# Side-chain swaps in a nanobody against IlvY

The target was the bacterial DNA-binding transcriptional regulator IlvY, possibly a single domain of it.

Target sequence: MDLRDLKTFLHLAESRHFGRSARAMHVSPSTLSRQIQRLEEDLGQPLFVRDNRTVTLTEAGEELRVFAQQTLLQYQQLRHTIDQQGRRSLVNYISSAR

Starting nanobody (VHH), numbered sequentially along the chain: QVQLVETGGGSVQAGDSLTLSCAASERFYLGYKLGWYRQVPGKEREPVAALNPLVDLANYADSVEGRFTISRDNAKNTMYLRMSSLKPEDTAVYYCAAERLSPRPDEYAYWGQGTQVTVSS

A model of the two together, with the target as the first chain:
């Protein structure tokens, strides 16, 4: 399970629409379904209710939604911090060379 | 503390298009779900559009689906609502909002002051 899997899952959990999420991820709906199945197998629990009419999260699915949102946010904040440190380090170096 | 300022409101005719802007005082879009709301006098404020930047997913109210588009420009710290095929029913004060994506569900959103949109028949 990696960050790409979490992003794919979170998109589907929030869109509630397999076709829309498959298009956003540039895959077929069947490929998206297999990605979700692999994630369910990895976690040992179904993440979506088995219902052809709706895309509804199970209890485990809701827990993963919260985890995915927090994890992706922390990752984006980390990337932002590293980018800012690179800029600040360059500015500090230039200033101290004077 | 994030400050939000809406611009771009005005009076237009039914069928016209209008684009609203929401400028932020800081780079706040990391960690926030972004949205547009509207309020008709005497009624409750209702959601119009929302954008989850973690997955680049936009959701819309049924009444505006297919006519409105939410977007953002990260370089300008600005969010947009492009409104097409406007109807008199779209007449309202429009607010932009930013809500933290953190696990604190009782935190309050930041709100702009609102911009009036009036659509005449």
């Amino acid at each position: 399970m990696d960050l790409r899997d979490l992003k794919t899952f979170l998109h589907l959990a929030e869109s509630r629409h397999f076709g829309r999420s498959a298009r956003a991820m540039h895959v077929s709906p069947s490929t998206l379904s297999r990605q979700i199945q692999r994630l369910e197998e990895d976690l040992g629990q179904p993440l979506f209710v088995r219902d052809n009419r709706t895309v509804t999260l199970t209890e485990a699915g809701e827990e993963l939604r919260v985890f995915a949102q927090q994890t992706l946010l922390q990752y984006q904040q980390l990337r932002h911090t590293i980018d800012q440190q690179g800029r600040r380090s360059l500015v500090n170096y230039i200033s101290s060379a004077r | 503390q994030v400050q939000l300022v809406e611009t771009g409101g005005g009076s237009v005719q039914a069928g016209d298009s209008l684009t609203l802007s929401c400028a932020a005082s800081e780079r706040f879009y990391l960690g926030y779900k972004l949205g547009w709301y509207r309020q008709v006098p005497g009624k409750e404020r209702e959601p119009v559009a929302a954008l989850n930047p973690l997955v680049d997913l936009a959701n819309y109210a049924d009444s505006v689906e297919g006519r409105f588009t939410i977007s953002r420009d990260n370089a300008k710290n600005t969010m947009y609502l492009r409104m097409s095929s406007l109807k008199p029913e779209d007449t309202a004060v429009y607010y932009c909002a930013a809500e933290r994506l953190s696990p604190r569900p009782d935190e309050y959103a930041y709100w702009g002051q609102g911009t009036q949109v009036t659509v005449s028949s």

All structures and binding effects here were computed with a model, and none was measured.

## CDR3 and its pairings with CDR2

The first candidate carried S102G and P103V, and was predicted to be affinity-enhancing. Binder S102 had only grazed target L73, whereas G102 hydrogen-bonded through its backbone to target Q69 and Q70. Position 103 moved from brushing target Q70 to brushing R65, V66 and Q69. Salt bridges also formed from binder K33 to target E14 and from binder R104, now resting against target E62, to E59. Adding glycine and removing proline may have let the loop settle along the helix, though neither swap was tested alone. This became the parent.

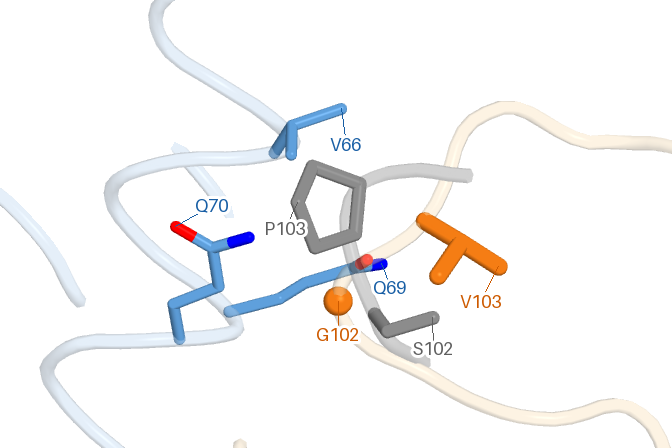
S102G and P103V near target V66, Q69 and Q70, with the old binder laid onto the new pose; old side chains are gray, new ones orange and target residues blue. In every panel, a dashed line is a polar contact in that particular model; the text follows the consensus of the predictions, so the two can differ.

Incorporating V55S and V103W sharply reduced predicted affinity. In the parent, binder V55 lay against target L10 and H11, and V103 lightly met R65, V66 and Q69. The candidate could not be placed reliably, so its contacts were unknown. Serine may have given up a useful nonpolar contact, or tryptophan may have been too bulky. The parent stayed.

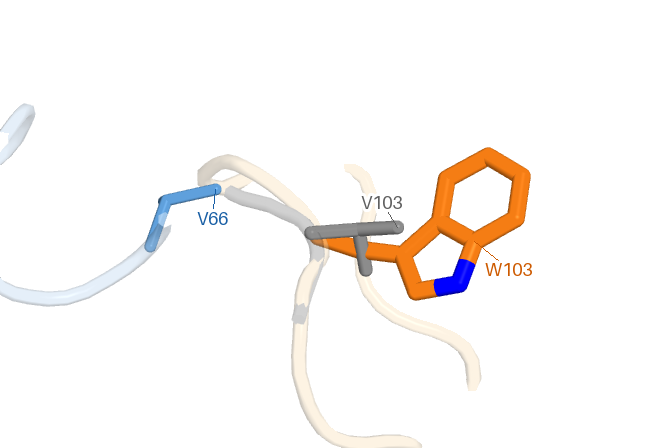
V103W beside target V66.

For L57N with P105R, the computed change in binding was a decrease. Binder L57 had covered target H11, E14 and S15, but N57 sat against A24 instead. R105 lost the proline's light touch on target R65, and binder N59 lost its hydrogen bond to target R20. A polar amide probably replaced leucine's nonpolar surface poorly, and an arginine near R65 may also have been unwelcome. Neither swap was kept.

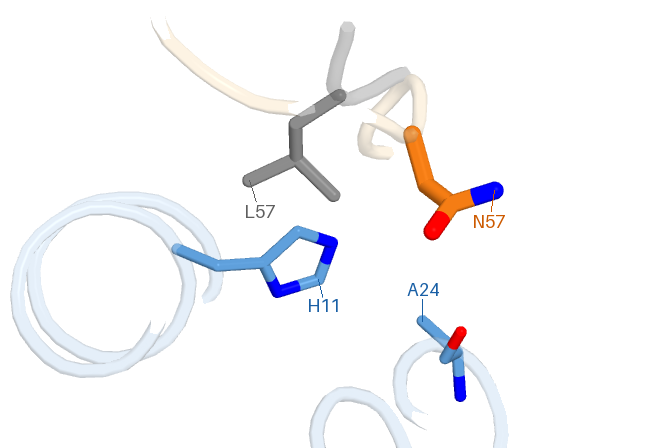
L57N with target H11 and A24, the old binder laid onto the new pose.

The L57R, G102N form was modelled as gripping the target far less tightly. Binder R57 left the leucine's site for target A24 and M25, hydrogen-bonding to the A24 backbone. N102 only skimmed target Q69, Q70 and L73, without glycine's backbone bonds. Binder N59 traded its bonds to target E14 and R20 for contacts with H11 and S15, and binder K33 lost its salt bridge to E14. The new contacts apparently did not repay the losses, and the parent stood.

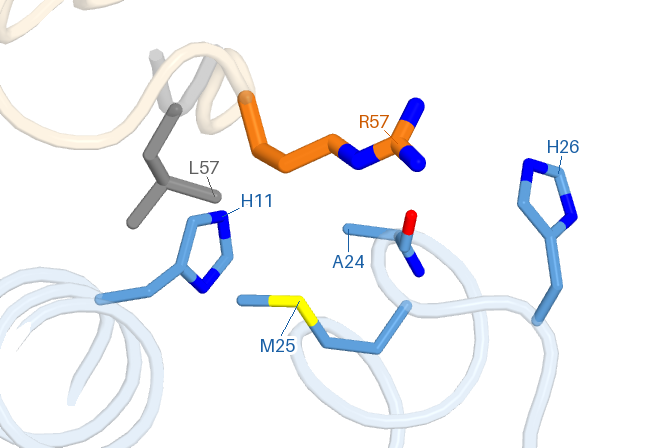
L57R with target H11, A24, M25 and H26, the old binder laid onto the new pose.

G102K with V103I was harmful to predicted binding. Binder K102 kept the backbone bond to target Q69 but not to Q70, while I103 made fuller contact with target V66 than valine had. The salt bridges from binder K33 to target E14 and binder R104 to target E59 both disappeared. A side chain at 102 may have disturbed a loop shape that glycine allowed. The pair was dropped.

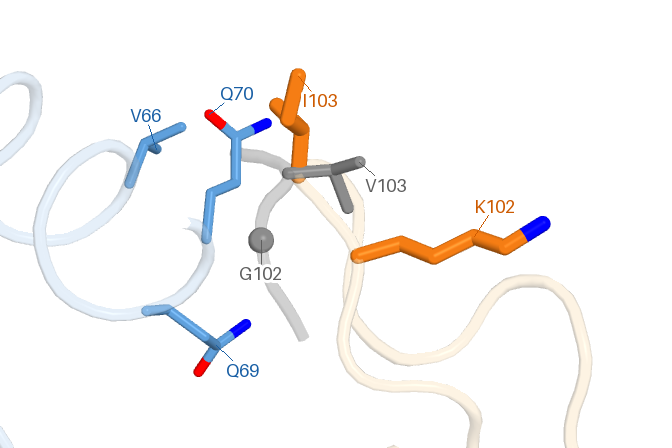
G102K and V103I beside target V66, Q69 and Q70.

## CDR1, CDR2 and the CDR3 stretch around position 101

In silico, the affinity of the L30V, L101Y candidate declined relative to the parent. Binder V30, in CDR1, rested on target L73, which leucine had only brushed along with Q76. Y101 lay against target Q69, as leucine had. However, neighbouring G102 lost its backbone bonds to target Q69 and Q70, and binder L54 came off target L10. The aromatic ring may have displaced the adjacent backbone. The parent was retained.

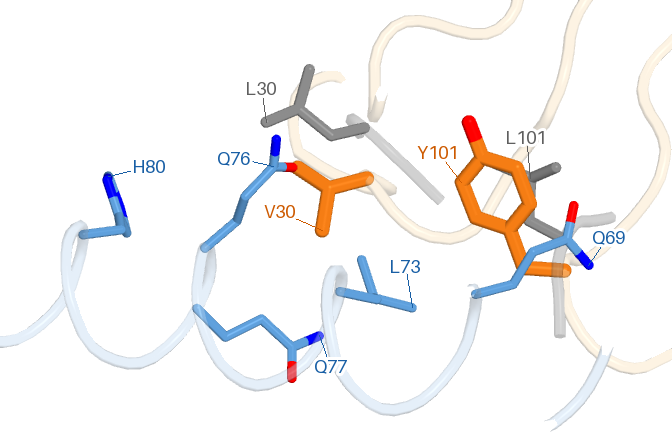
L30V and L101Y with target Q69, L73, Q76, Q77 and H80.

Prediction classed V55T with L101V as strongly affinity-reducing. Binder T55 met target K7 and L10 in place of L10 and H11, and V101 hardly reached target Q69. Binder A58 and N59 gained hydrogen bonds to target H11, but L57 slipped off target E14 and S15, and the K33 salt bridge to E14 broke. Threonine resembles valine in shape, so its hydroxyl may have suited this site poorly, though V101 could equally have been responsible. Both swaps were discarded.

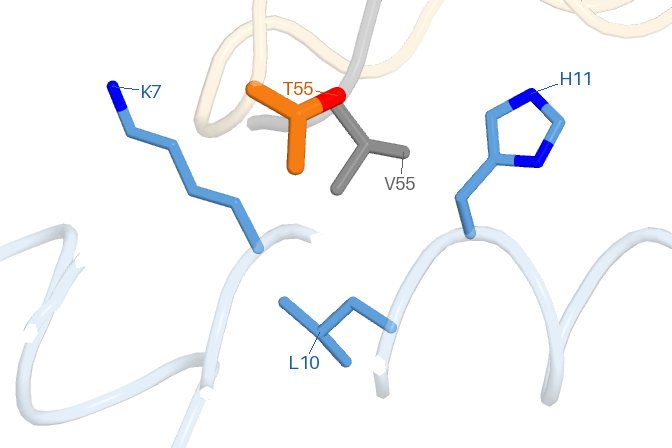
V55T beside target K7, L10 and H11.

Incorporating L101A and R104Y left predicted affinity about unchanged. Binder A101 still sat against target Q69. Y104 found no lasting partner, giving up arginine's salt bridges to target E59 and E63 and its contact with E62 and V66. Binder N52 gained a hydrogen bond to target Q69 while G102 lost one, and binder K33 drew near the like-charged target R65. The contacts did not explain the tie, but the R104 bridges appeared dispensable in this combination. The parent remained.

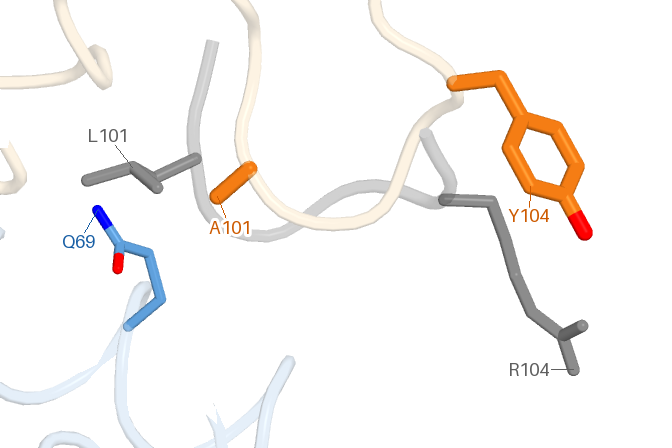
R104Y and L101A with target Q69, the old binder laid onto the new pose.

For V55I with A109Y, the computed change in binding was essentially none. Binder I55 kept valine's contacts with target L10 and H11 and extended to E14. Position 109, in CDR3, made no persistent target contact as either residue. Binder L54 lost target L10, and binder R104 lost target E62. A slightly larger branched hydrocarbon seemed tolerable at 55, but the candidate was not carried forward.

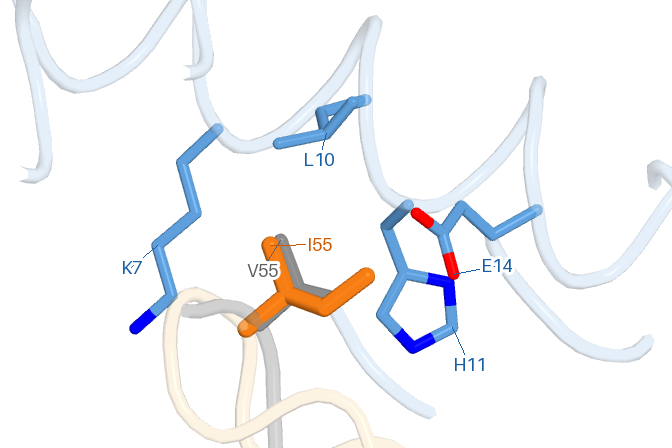
V55I beside target K7, L10, H11 and E14.

The V55L, G102N form was predicted to hold the target less tightly. Binder L55 reached target L10, H11 and E14, just as isoleucine had. N102 again lacked the backbone bonds, merely skimming target V66, Q69, Q70 and L73, and binder R104 lost its bridge to target E59. Since L55 resembled the tolerated isoleucine in its contacts, losing glycine was the likelier cause. The parent was unchanged.

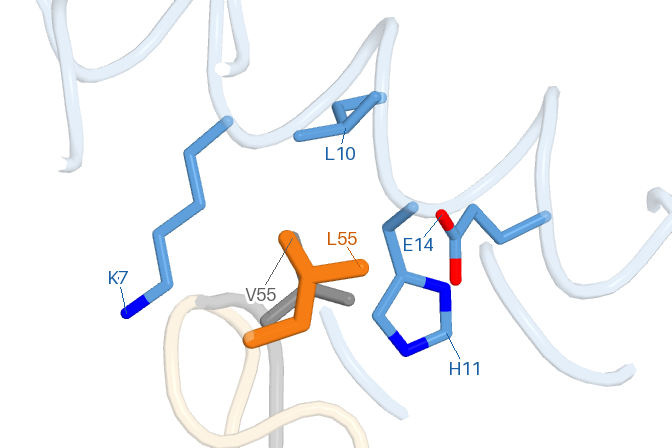
V55L beside target K7, L10, H11 and E14.

G31R with N52V was beneficial to predicted binding. Binder position 31 only brushed target L73, before and after. At 52, asparagine's hydrogen bond to target E14 gave way to valine lying against that residue. Binder L54 lost target L10 and Q69, and binder N59 lost its bond to the E14 backbone. Valine may have suited the hydrocarbon stem of the glutamate, whose charge binder K33 already matched, but the contacts did not clearly explain the gain. This candidate became the parent.

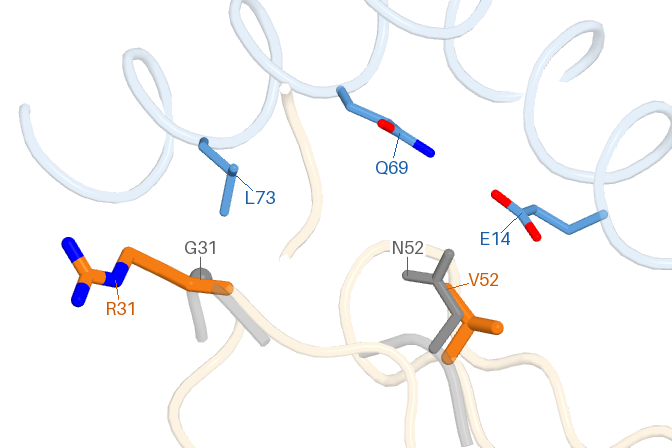
N52V and G31R with target E14, Q69 and L73.

## CDR2 and the loops on either side

The computed affinity of the R31K, V55P candidate fell far below the parent's. Binder K31 grazed target L73 as arginine had, and P55 kept valine's contacts with target L10 and H11. Binder L54 gained target Q76 and N59 regained its bond to the target E14 backbone, but binder D56 lost its salt bridge to target K7. Proline restricts the backbone and lacks an amide hydrogen, so it may have strained CDR2 next to D56. Neither swap was kept.

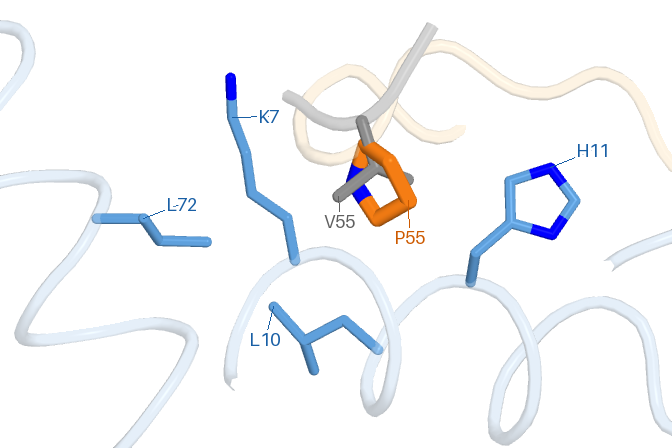
V55P with target K7, L10, H11 and L72.

L57E with L101D was classed by prediction as severely affinity-reducing. The parent's leucines had rested on target H11, E14 and S15 (from 57) and on Q69 (from 101). No trustworthy binding arrangement emerged for the candidate. Both swaps put carboxylates, which are costly to strip of water, at nonpolar positions, and binder E57 might also have been repelled by target E14. The parent stayed.

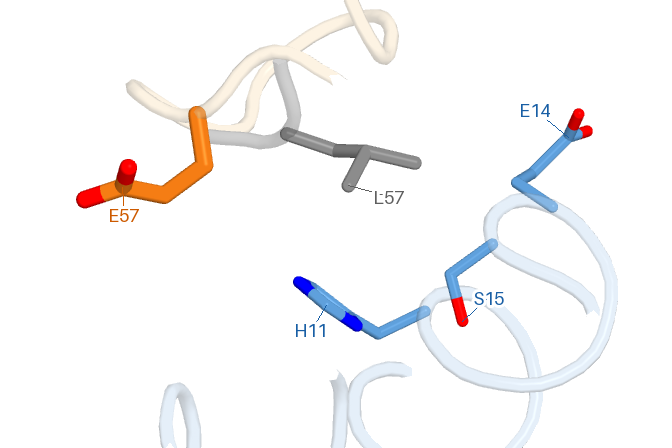
L57E with target H11, E14 and S15, the variant laid onto the earlier design's pose.

Incorporating V52R and L57F greatly lowered predicted affinity. Binder R52 lay against target E14, as valine had, without forming a salt bridge. F57 kept target H11 and S15 but not E14. Binder K33 lost its bridge to E14, and binder N59 its bond to target R20, although binder L54 regained target Q69. The long, positive arginine may have crowded K33 away, but this pair alone could not separate the swaps. It was set aside.

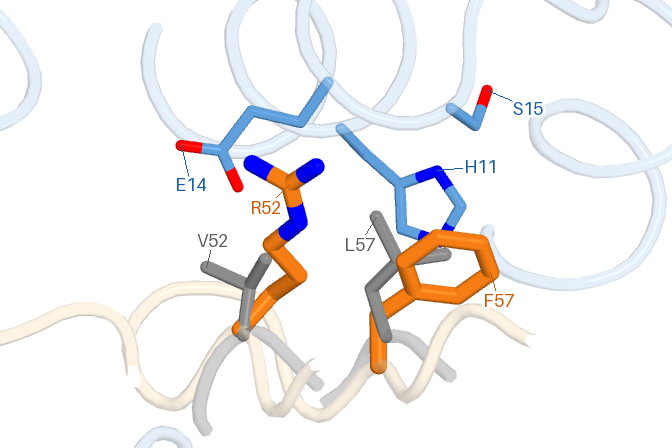
L57F and V52R beside target H11, E14 and S15.

For L30M with L101F, the computed change in binding was a large decrease. Binder M30 rested on target Q76 and F101 on target Q69, matching the leucines they replaced, so the contacts offered no explanation. As with tyrosine, an aromatic ring at 101 may have fitted poorly, although both candidates also changed position 30. The parent was retained.

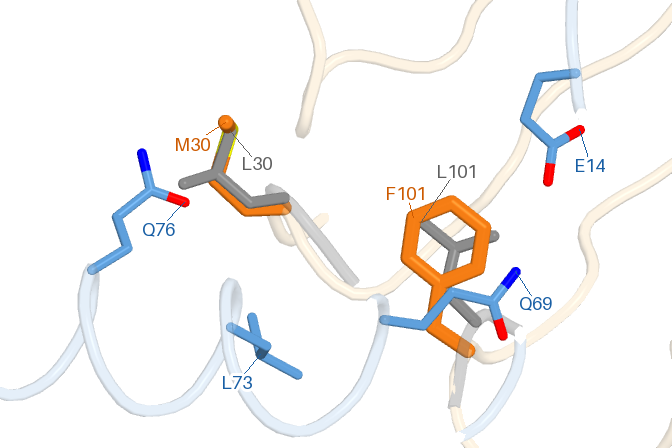
L101F and L30M with target E14, Q69, L73 and Q76.

The L57A, L101V form was expected to grip the target much less tightly. Binder A57 made only glancing contact with target H11, A24 and M25, while V101 stayed against target Q69. Binder V52 gained target H11 and binder V55 gained target M25, but the bridge from binder D56 to target K7 was lost. Alanine was probably too small to cover leucine's site, letting CDR2 shift, though V101 had appeared in another large decline. Both swaps were dropped.

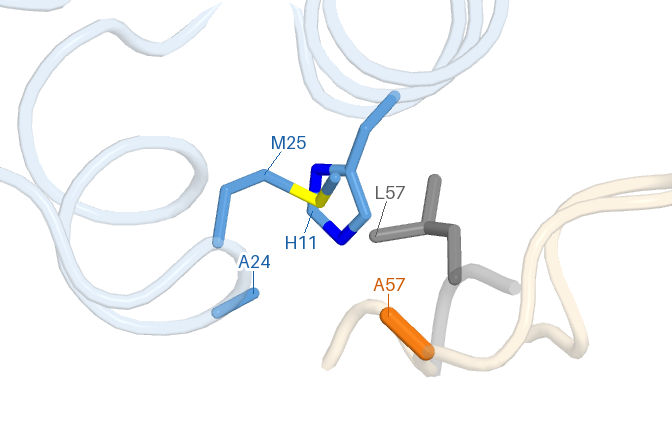
L57A with target H11, A24 and M25, the old binder laid onto the new pose.

V55I with L57F benefited predicted binding. Binder I55 lay against target K7 and L10 instead of L10 and H11, while F57 covered target H11, E14 and S15, as leucine had. Binder K33 added close contact with E14, and binder V103 gained a backbone bond to target R65, although binder E65 lost a salt bridge to target R20. The larger nonpolar pair plausibly filled this helix face better. Neither swap could be credited alone, but the earlier decline with F57 now looked more likely to have come from V52R. This became the parent.

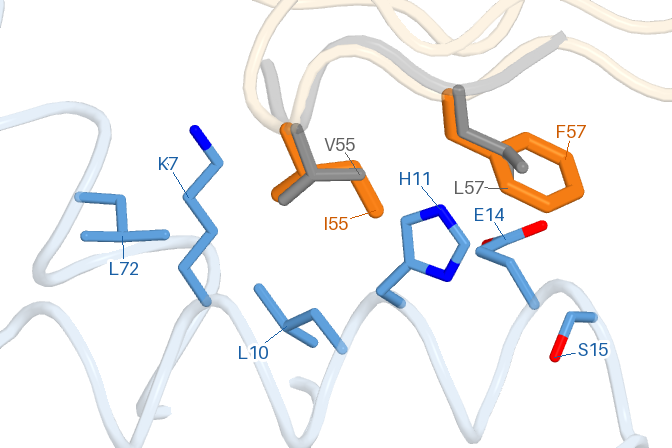
V55I and L57F with target K7, L10, H11, E14, S15 and L72.

In silico, the L54M, N59Q candidate's affinity dropped below the parent's. Binder M54 kept leucine's contacts with target L72 and L73 and added Q69. Q59 lay against target S15 and hydrogen-bonded to its backbone, whereas asparagine had only brushed target R20. Binder V103 lost its backbone bond to target R65. That loss, or the cost of ordering more flexible side chains, may have outweighed the added contacts. The parent stood.

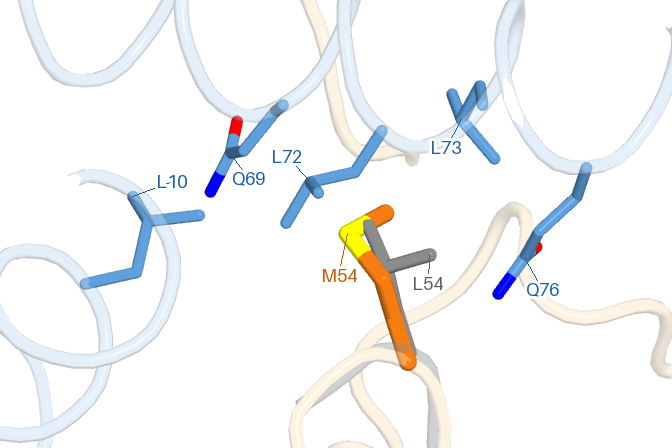
L54M with target L10, Q69, L72, L73 and Q76.

P53E with P105A was predicted to be affinity-neutral. Binder position 53 had no lasting target contact as either residue. A105 gave up proline's contact with target R65, while binder I55 gained target E14. Neither proline appeared essential, and the parent was kept.

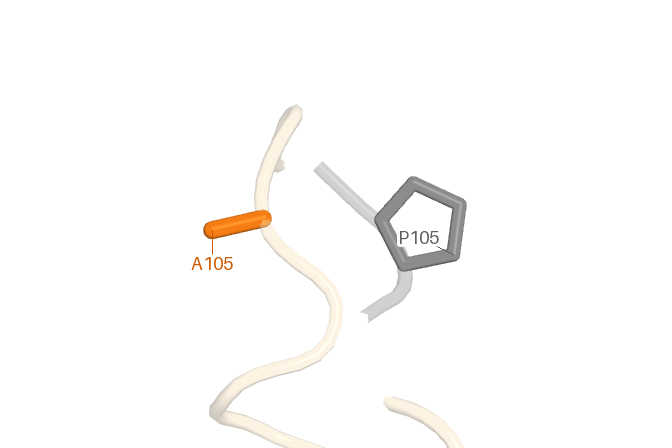
P105A, with the old binder laid onto the new pose and no target residue near enough to draw.

## The whole interface

The best design carried G31R, N52V, V55I, L57F, S102G and P103V. It was predicted to bind far better than the starting nanobody, with a confidently modelled interface.

Final sequence: QVQLVETGGGSVQAGDSLTLSCAASERFYLRYKLGWYRQVPGKEREPVAALVPLIDFANYADSVEGRFTISRDNAKNTMYLRMSSLKPEDTAVYYCAAERLGVRPDEYAYWGQGTQVTVSS

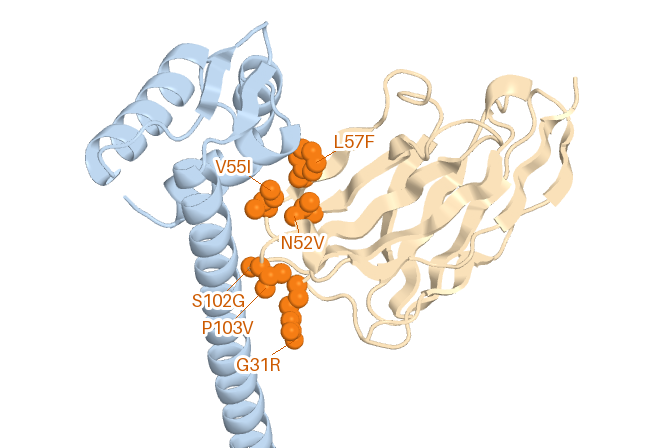
The final complex, with the target pale blue, the binder pale orange and the side chains that differ from the start shown as orange spheres.

Because swaps always came in pairs, preferences at single positions remain inferences. On the target helix bearing K7 to S15, the predictions favored nonpolar CDR2 side chains: valine at binder 52 against E14, isoleucine or valine at 55 against L10, and phenylalanine or leucine at 57 over H11, E14 and S15. Salt bridges from binder K33 to target E14 and binder D56 to target K7 accompanied this patch, and were often missing in candidates predicted to be weaker.

On the helix bearing target E59 to Q76, the predictions favored leucines at binder 30, 54 and 101, against Q76, L72 and L73, and Q69 respectively, though alanine at 101 was tolerated in one pairing. They also favored glycine at 102 with valine at 103, whose backbones bonded to target Q69, Q70 and R65. Binder R104 paired with target E59 and E63 and binder P105 rested on R65, but each could be replaced in a candidate that tied with its parent.

The predictions argued against polar, charged or very small side chains at binder 57, serine, threonine or proline at 55, and arginine at 52. In CDR3 they disfavored aromatic rings, valine or aspartate at 101, asparagine or lysine at 102, and possibly larger residues at 103. Overall, they favored close nonpolar cover from CDR2 and a CDR3 backbone able to hydrogen-bond along the target helix.